The target is a BolA family transcriptional regulator from Alphaproteobacteria: MPVSYDQISELLTKNMPDAKWELIDMVGDNNHWSLTITSEHFKGKPRVMQHKMVNEALKTILGGDLHALKITTKTEG

The starting binder is an antibody Fv: VH: EVQLQESGPSLVKPSQTLSLTCSVTGDSVTDNYWSWIRKFPGNKLEYMGYIDDEGDTHYHPSLKSRISITRDTSKNQYYLQLNSVTTEDTATYYCARIQFQYWGQGTSVTVSS VL: DIVLTQSPATLSVTPGDSVSLSCRASQSVDDKLHWYQQKSHESPRLLIKYIKHRASGIPSRFSGSGSGTDFTLSINSVETEDFGMYFCQQAKGTNPTFGGGTKLEIK

The site centres on the target's strand from Glu22 to Asp25 and the following loop, Met26 to Asn30, with helical Tyr5 and Asp6 and strand residue Trp33 alongside. The heavy chain meets Glu22, Ile24, Met26 and Val27, and the light chain covers the rest. Numbering is sequential along each chain; binder residues are marked heavy or light, and unmarked residues are the target's. All structures and outcomes are computed, not measured.

The first variant is heavy Arg97→Gly + heavy Ile98→Asn, in CDR-H3, where the arginine forms a salt bridge with Glu22 and the isoleucine grazes Met26. The predicted verdict is that binding worsens. The complex cannot be placed reliably; glycine cannot pair with Glu22, a plausible cause, though either change may contribute.

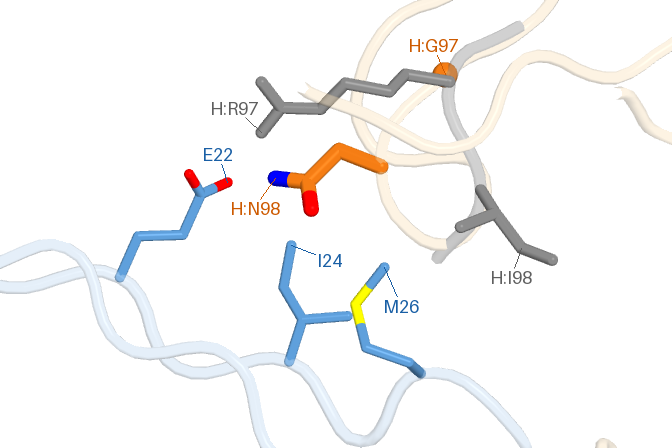
Heavy Arg97→Gly + heavy Ile98→Asn laid onto the earlier pose near Glu22, Ile24 and Met26, with old side chains gray, new ones orange and target residues blue. Here and below, any dashes link polar atoms that lie close in one sampled model; the text follows the consensus of the predictions, so the two can differ.

Heavy Asn32→Met + light Lys32→Tyr alters both CDR1 loops. The asparagine brushes Ile24 and Met26, while the lysine pairs with Asp25, lies against Gly28 and hydrogen-bonds to Asn30. This binder is predicted to underperform the starting design. Its pose is uncertain, but a bulky, uncharged ring may be a poor partner for Asp25.

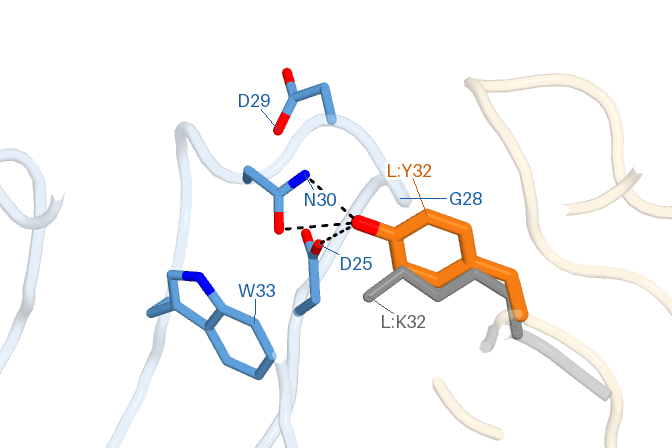
Light Lys32→Tyr beside Asp25, Gly28 and Asn30.

Light Pro96→Ser replaces a CDR-L3 residue that makes no lasting contact with the target. The change appears favorable to predicted binding and is carried forward. Serine makes no lasting contact either, and light Asp31 loses a hydrogen bond to the Tyr5 backbone, so the contacts do not explain the gain.

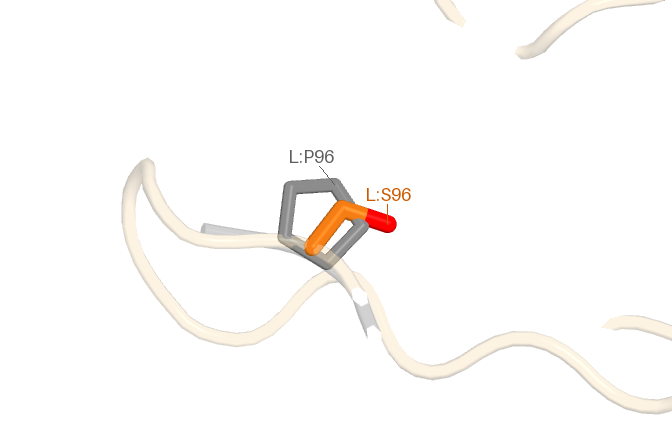
Light Pro96→Ser, with no target residue near enough to draw.

Heavy Arg97→Asn + light Lys32→Gly + light Tyr50→Met replaces the partners of Glu22 and Asp25, along with a CDR-L2 tyrosine that rests on Tyr5, Asp25 and Trp33 and hydrogen-bonds to the Asp25 backbone. Modelling suggests much looser binding than in the best design so far. No dependable pose emerges, probably because salt bridges and aromatic packing are removed together.

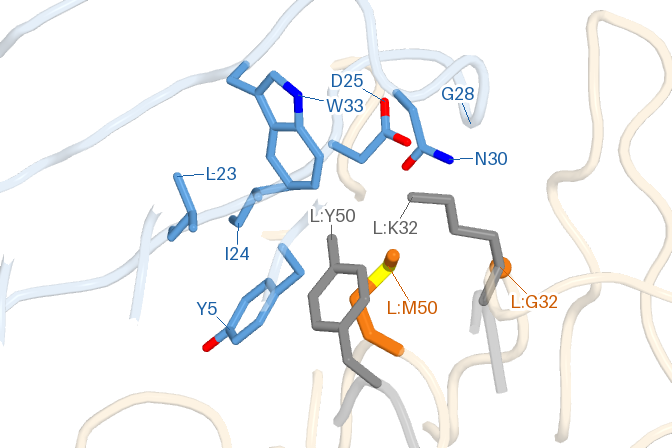
Light Tyr50→Met + light Lys32→Gly near Tyr5, Asp25, Gly28 and Trp33.

Light Tyr50→Arg + light Gly93→Pro changes the same tyrosine and a CDR-L3 glycine whose backbone hydrogen-bonds to that of Gly28. Predicted affinity trails far behind the best design so far, and the binding mode is unresolved. Arginine may fit poorly against the target's aromatic rings, while proline restricts the backbone and lacks an amide hydrogen.

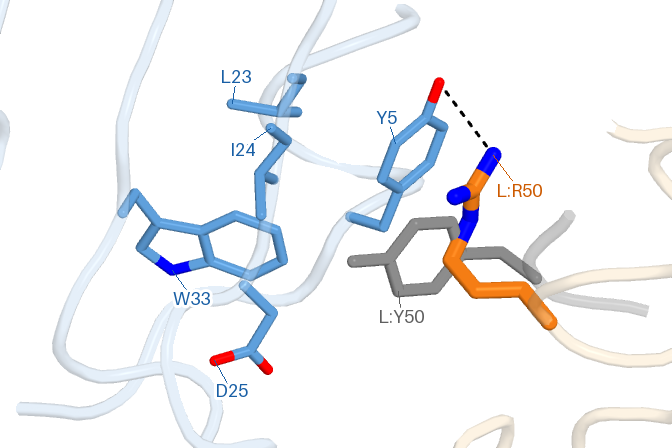
Light Tyr50→Arg near Tyr5, Asp25 and Trp33.

Heavy Asn32→Gly + light Lys32→Asn revisits the glancing contact with Ile24 and Met26 and the salt bridge to Asp25. The computed interaction becomes weaker. Glycine has no steady contact, and the new asparagine keeps only a hydrogen bond to Asp25. Light Asp31 now bonds to Asn30 and the Tyr5 backbone but sits near the like charge of Asp25. Either change could account for the loss.

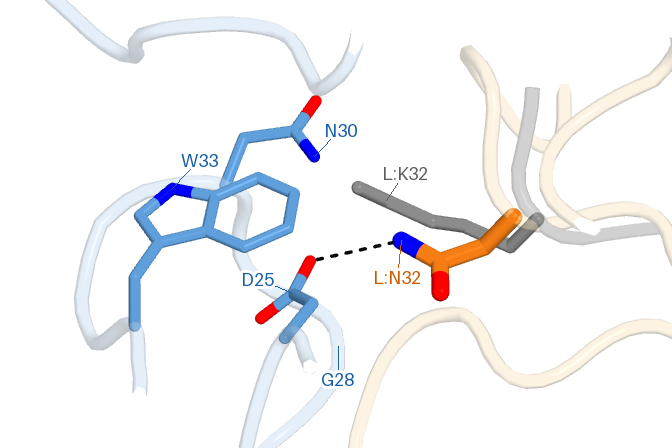
Light Lys32→Asn beside Asp25, Gly28 and Asn30.

Heavy Tyr50→Trp + heavy Ile98→Phe enlarges a CDR-H2 residue that skims Val27 and a CDR-H3 residue that skims Ile24 and Met26. Predicted binding worsens. Phenylalanine packs against Ile24 and tryptophan just reaches Met26, so added bulk alone seems insufficient on this hydrophobic patch.

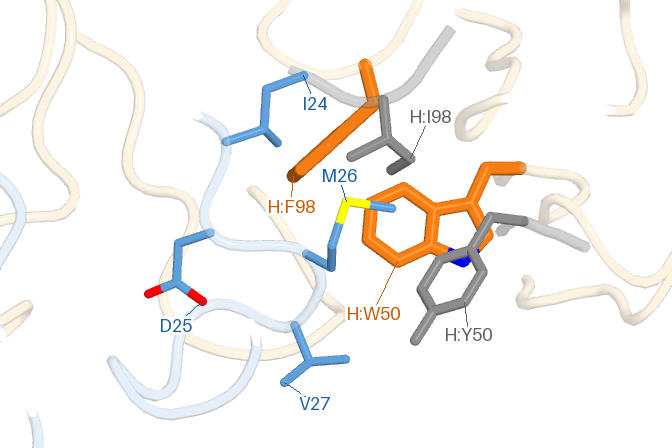
Heavy Ile98→Phe + heavy Tyr50→Trp near Ile24, Met26 and Val27.

Heavy Tyr33→Gln + heavy Arg97→Gln + light Tyr50→Thr replaces the ring covering Met26 and Val27, the partner of Glu22, and the ring against Tyr5 and Trp33. The variant is predicted to perform far below the best design so far. Heavy Gln33 packs on Met26 and bonds to its backbone, and light Lys49 bonds to the Leu23 backbone. These additions apparently cannot compensate, since heavy Gln97 leaves Glu22 and light Thr50 retains only Tyr5.

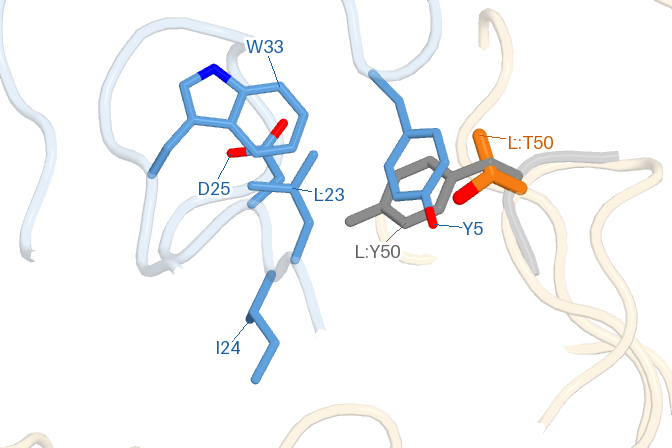
Light Tyr50→Thr near Tyr5, Asp25 and Trp33.

Heavy Tyr33→Phe removes the hydroxyl from the ring on Met26 and Val27. It seems inconsequential for predicted binding and is not kept. Phenylalanine covers the same residues, suggesting that the ring does the work.

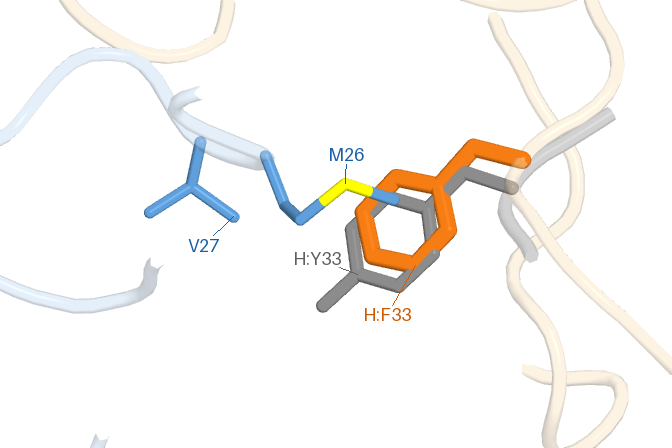
Heavy Tyr33→Phe against Met26 and Val27.

Heavy Gln99→Gly + heavy Gln101→Ala + light Lys32→His shortens CDR-H3 residues that rest on Ile24 and brush Glu22, respectively, and replaces the lysine paired with Asp25. The modelled complex suggests little change in binding, and the variant is set aside. Glycine and alanine make only faint contact. Histidine hydrogen-bonds to Asp25 and packs against it and Gly28, while light Tyr50 stops packing on Asp25. Opposing effects could be cancelling.

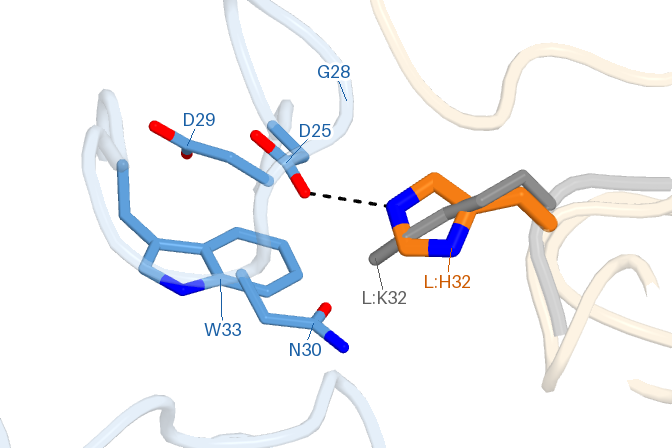
Light Lys32→His beside Asp25, Gly28 and Asn30.

Heavy Gln99→Gly alone removes the side chain lying on Ile24. Its predicted affinity exceeds that of the best design so far, and it is retained. Glycine hardly reaches Ile24, so added contact is not the reason; it may relieve crowding or let the loop settle differently.

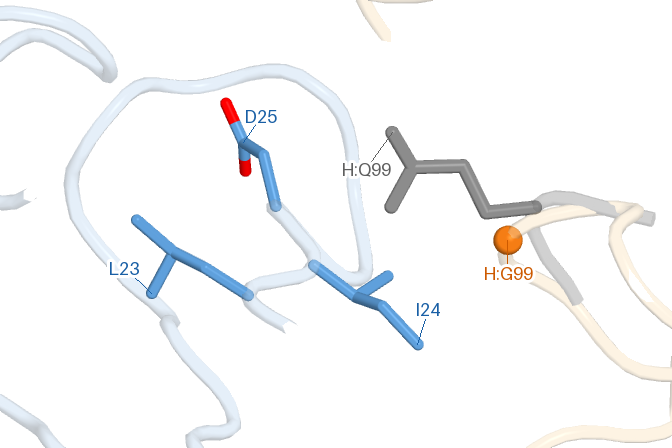
Heavy Gln99→Gly near Leu23, Ile24 and Asp25.

Light Lys32→His, now alone, replaces the lysine's contacts with Asp25, Gly28 and Asn30. Relative to the best design so far, the predicted interaction is weaker. Histidine again bonds to Asp25, but the salt bridge, the Asn30 bond and the packing of light Tyr50 on Asp25 disappear. This cost plausibly masked the benefit of heavy Gly99 when they were combined.

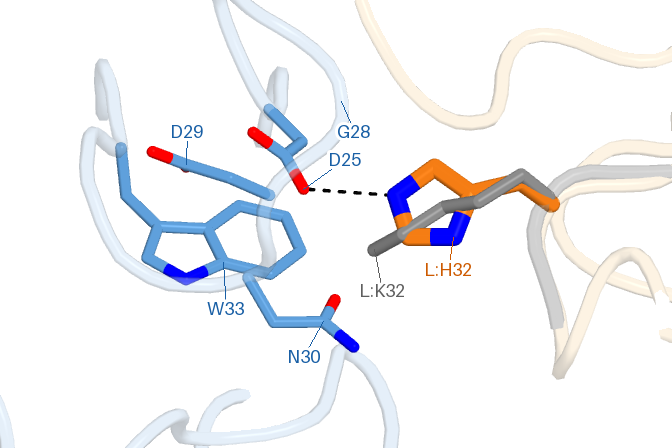
Light Lys32→His near Asp25, Gly28, Asn30 and Trp33.

Light Tyr50→Asp singles out the ring that contacts Tyr5, Asp25 and Trp33. Computed binding worsens sharply. Aspartate only grazes Tyr5 and brings negative charge toward an acidic site. Every variant lacking this tyrosine has fared badly, which points to its combination of broad packing and backbone hydrogen bonding.

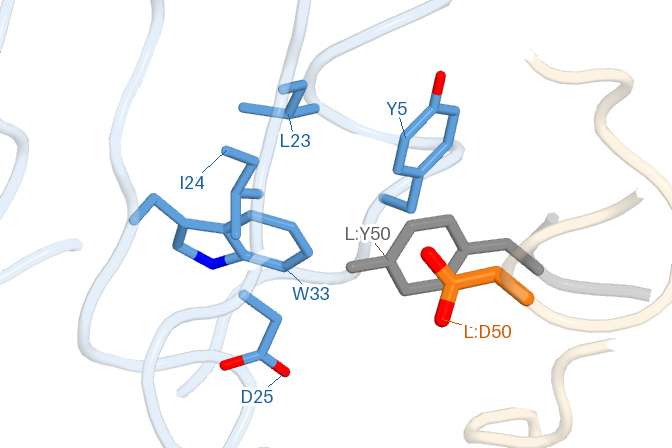
Light Tyr50→Asp near Tyr5, Asp25 and Trp33.

Heavy Ile98→His + light Lys32→Asn replaces an isoleucine now packed on Met26 and the lysine paired with Asp25. This binder is predicted to outperform the best design so far, and both changes are kept. Histidine packs on Met26 and hydrogen-bonds to its backbone, asparagine bonds to Asp25, and light Asp31 picks up Asn30. The same asparagine appeared in a weaker variant, making histidine the likelier source of the gain, though it is not isolated. The Asp25 salt bridge appears dispensable in this setting.

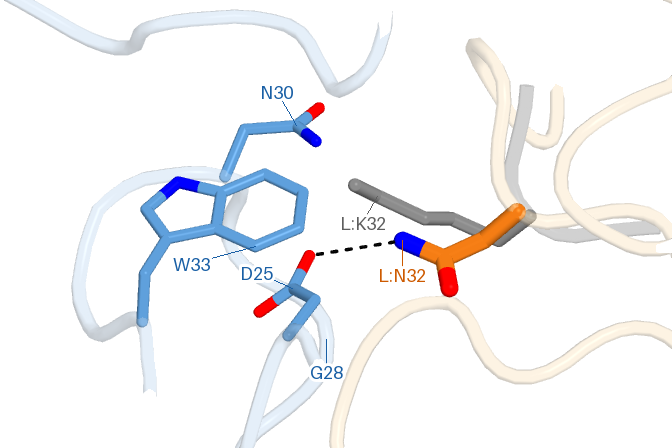
Light Lys32→Asn near Asp25, Gly28, Asn30 and Trp33.

Heavy Asn32→Met + light Ile51→Val changes the residue brushing Ile24 and Met26 and a CDR-L2 residue without steady target contact. The pair seems to make little difference to predicted binding and is not adopted. Methionine packs on Met26 and valine stays clear of the target; the extra packing brings no evident benefit here.

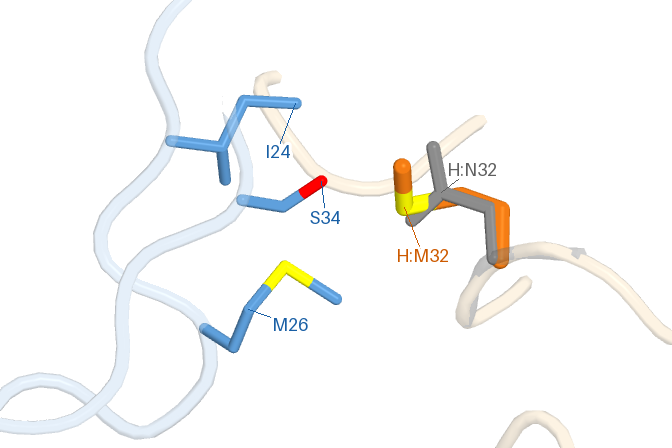
Heavy Asn32→Met near Ile24, Met26 and Ser34.

Heavy Asn32→Met + heavy Tyr33→Phe + light Leu33→Phe alters that same asparagine, the ring on Met26 and Val27, and a CDR-L1 leucine with no persistent target contact. The modelled complex suggests tighter binding, and all three are carried forward. Methionine now lies on both Ile24 and Met26, heavy Phe33 keeps only Met26, and light Asn32 gains Gly28, although light Asp31 approaches the like-charged Asp25. Light Phe33 stays off the target but might reposition its loop. Since the heavy changes appeared in neutral variants, the gain may come from light Phe33 or from the combination.

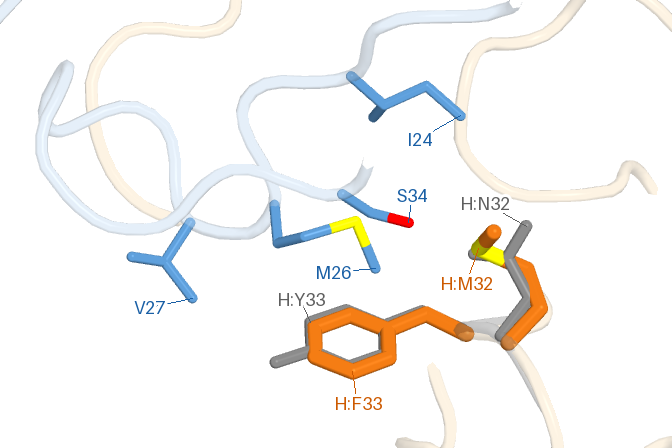
Heavy Asn32→Met + heavy Tyr33→Phe near Ile24, Met26 and Val27.

Heavy His98→Leu + light Asp30→Glu replaces the histidine bonded to the Met26 backbone and a CDR-L1 aspartate grazing Asn30. Predicted affinity trails that of the best design so far. Leucine packs on Ile24 and Met26, and glutamate still only grazes Asn30. Heavy Phe33 regains Val27 and light Asp31 leaves Asp25, but heavy Met32 loses Met26 and light Asn32 loses Gly28. The backbone hydrogen bond, which leucine's side chain cannot make, is a likely part of the cost.

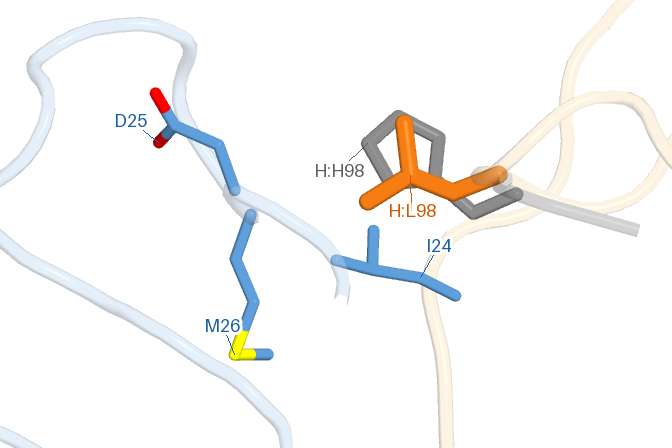
Heavy His98→Leu near Ile24, Asp25 and Met26.

Heavy Asp31→Ser + heavy Phe33→Glu + light Asn32→Val changes a residue making a backbone hydrogen bond with Lys70, the ring on Met26, and the partner of Asp25 and Gly28. The predicted interaction becomes far weaker, with no trustworthy pose. A charge against Met26 and a nonpolar group against Asp25 are both plausible mismatches.

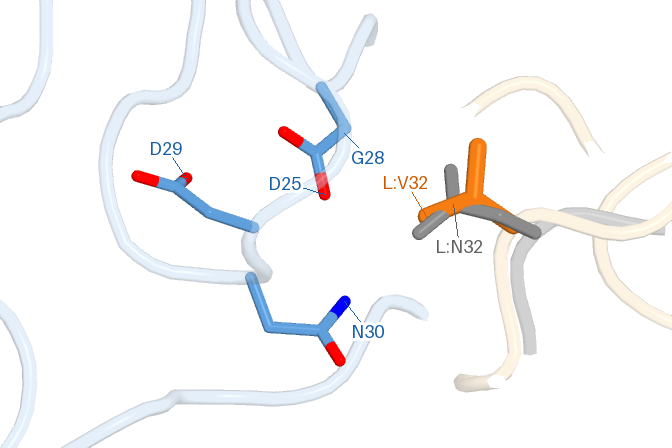
Light Asn32→Val beside Asp25, Gly28 and Asn30.

The best design overall carries heavy Asn32→Met + heavy Tyr33→Phe + heavy Ile98→His + heavy Gln99→Gly + light Lys32→Asn + light Leu33→Phe + light Pro96→Ser. It has a confidently modelled interface and is predicted to bind far better than the start.

Its sequence is: VH: EVQLQESGPSLVKPSQTLSLTCSVTGDSVTDMFWSWIRKFPGNKLEYMGYIDDEGDTHYHPSLKSRISITRDTSKNQYYLQLNSVTTEDTATYYCARHGFQYWGQGTSVTVSS VL: DIVLTQSPATLSVTPGDSVSLSCRASQSVDDNFHWYQQKSHESPRLLIKYIKHRASGIPSRFSGSGSGTDFTLSINSVETEDFGMYFCQQAKGTNSTFGGGTKLEIK

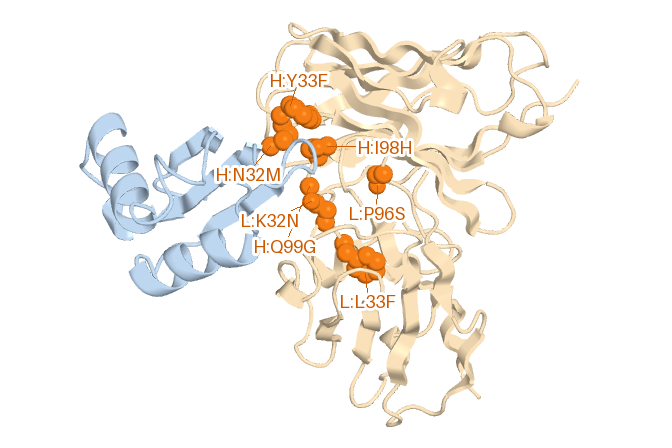
The final complex, target pale blue and binder pale orange, with side chains that differ from the start as orange spheres.

Against this target, the predictions most clearly favor tyrosine at light 50, spanning Tyr5 and Trp33 and bonding to the Asp25 backbone. Around Ile24 and Met26 they favor an aromatic ring at heavy 33, accommodate methionine at heavy 32, and prefer histidine at heavy 98, which both packs and reaches the backbone. Glycine at heavy 99 and serine at light 96 help without adding contacts. Asp25 is best met by a hydrogen-bond donor at light 32, with lysine or asparagine serving according to context.

The favored design also keeps complementary charges: heavy Arg97 with Glu22, light Lys52 with Asp6, and heavy Asp53 with Lys70. Light His53 contacts Tyr5 and Asp6, and light Gly93 bonds to Gly28. None of these positions was varied alone, so their individual weights are uncertain. The predictions argue against replacing light Tyr50 and, less directly, against removing heavy Arg97, putting charge on Met26, or facing Asp25 with a bulky or nonpolar side chain.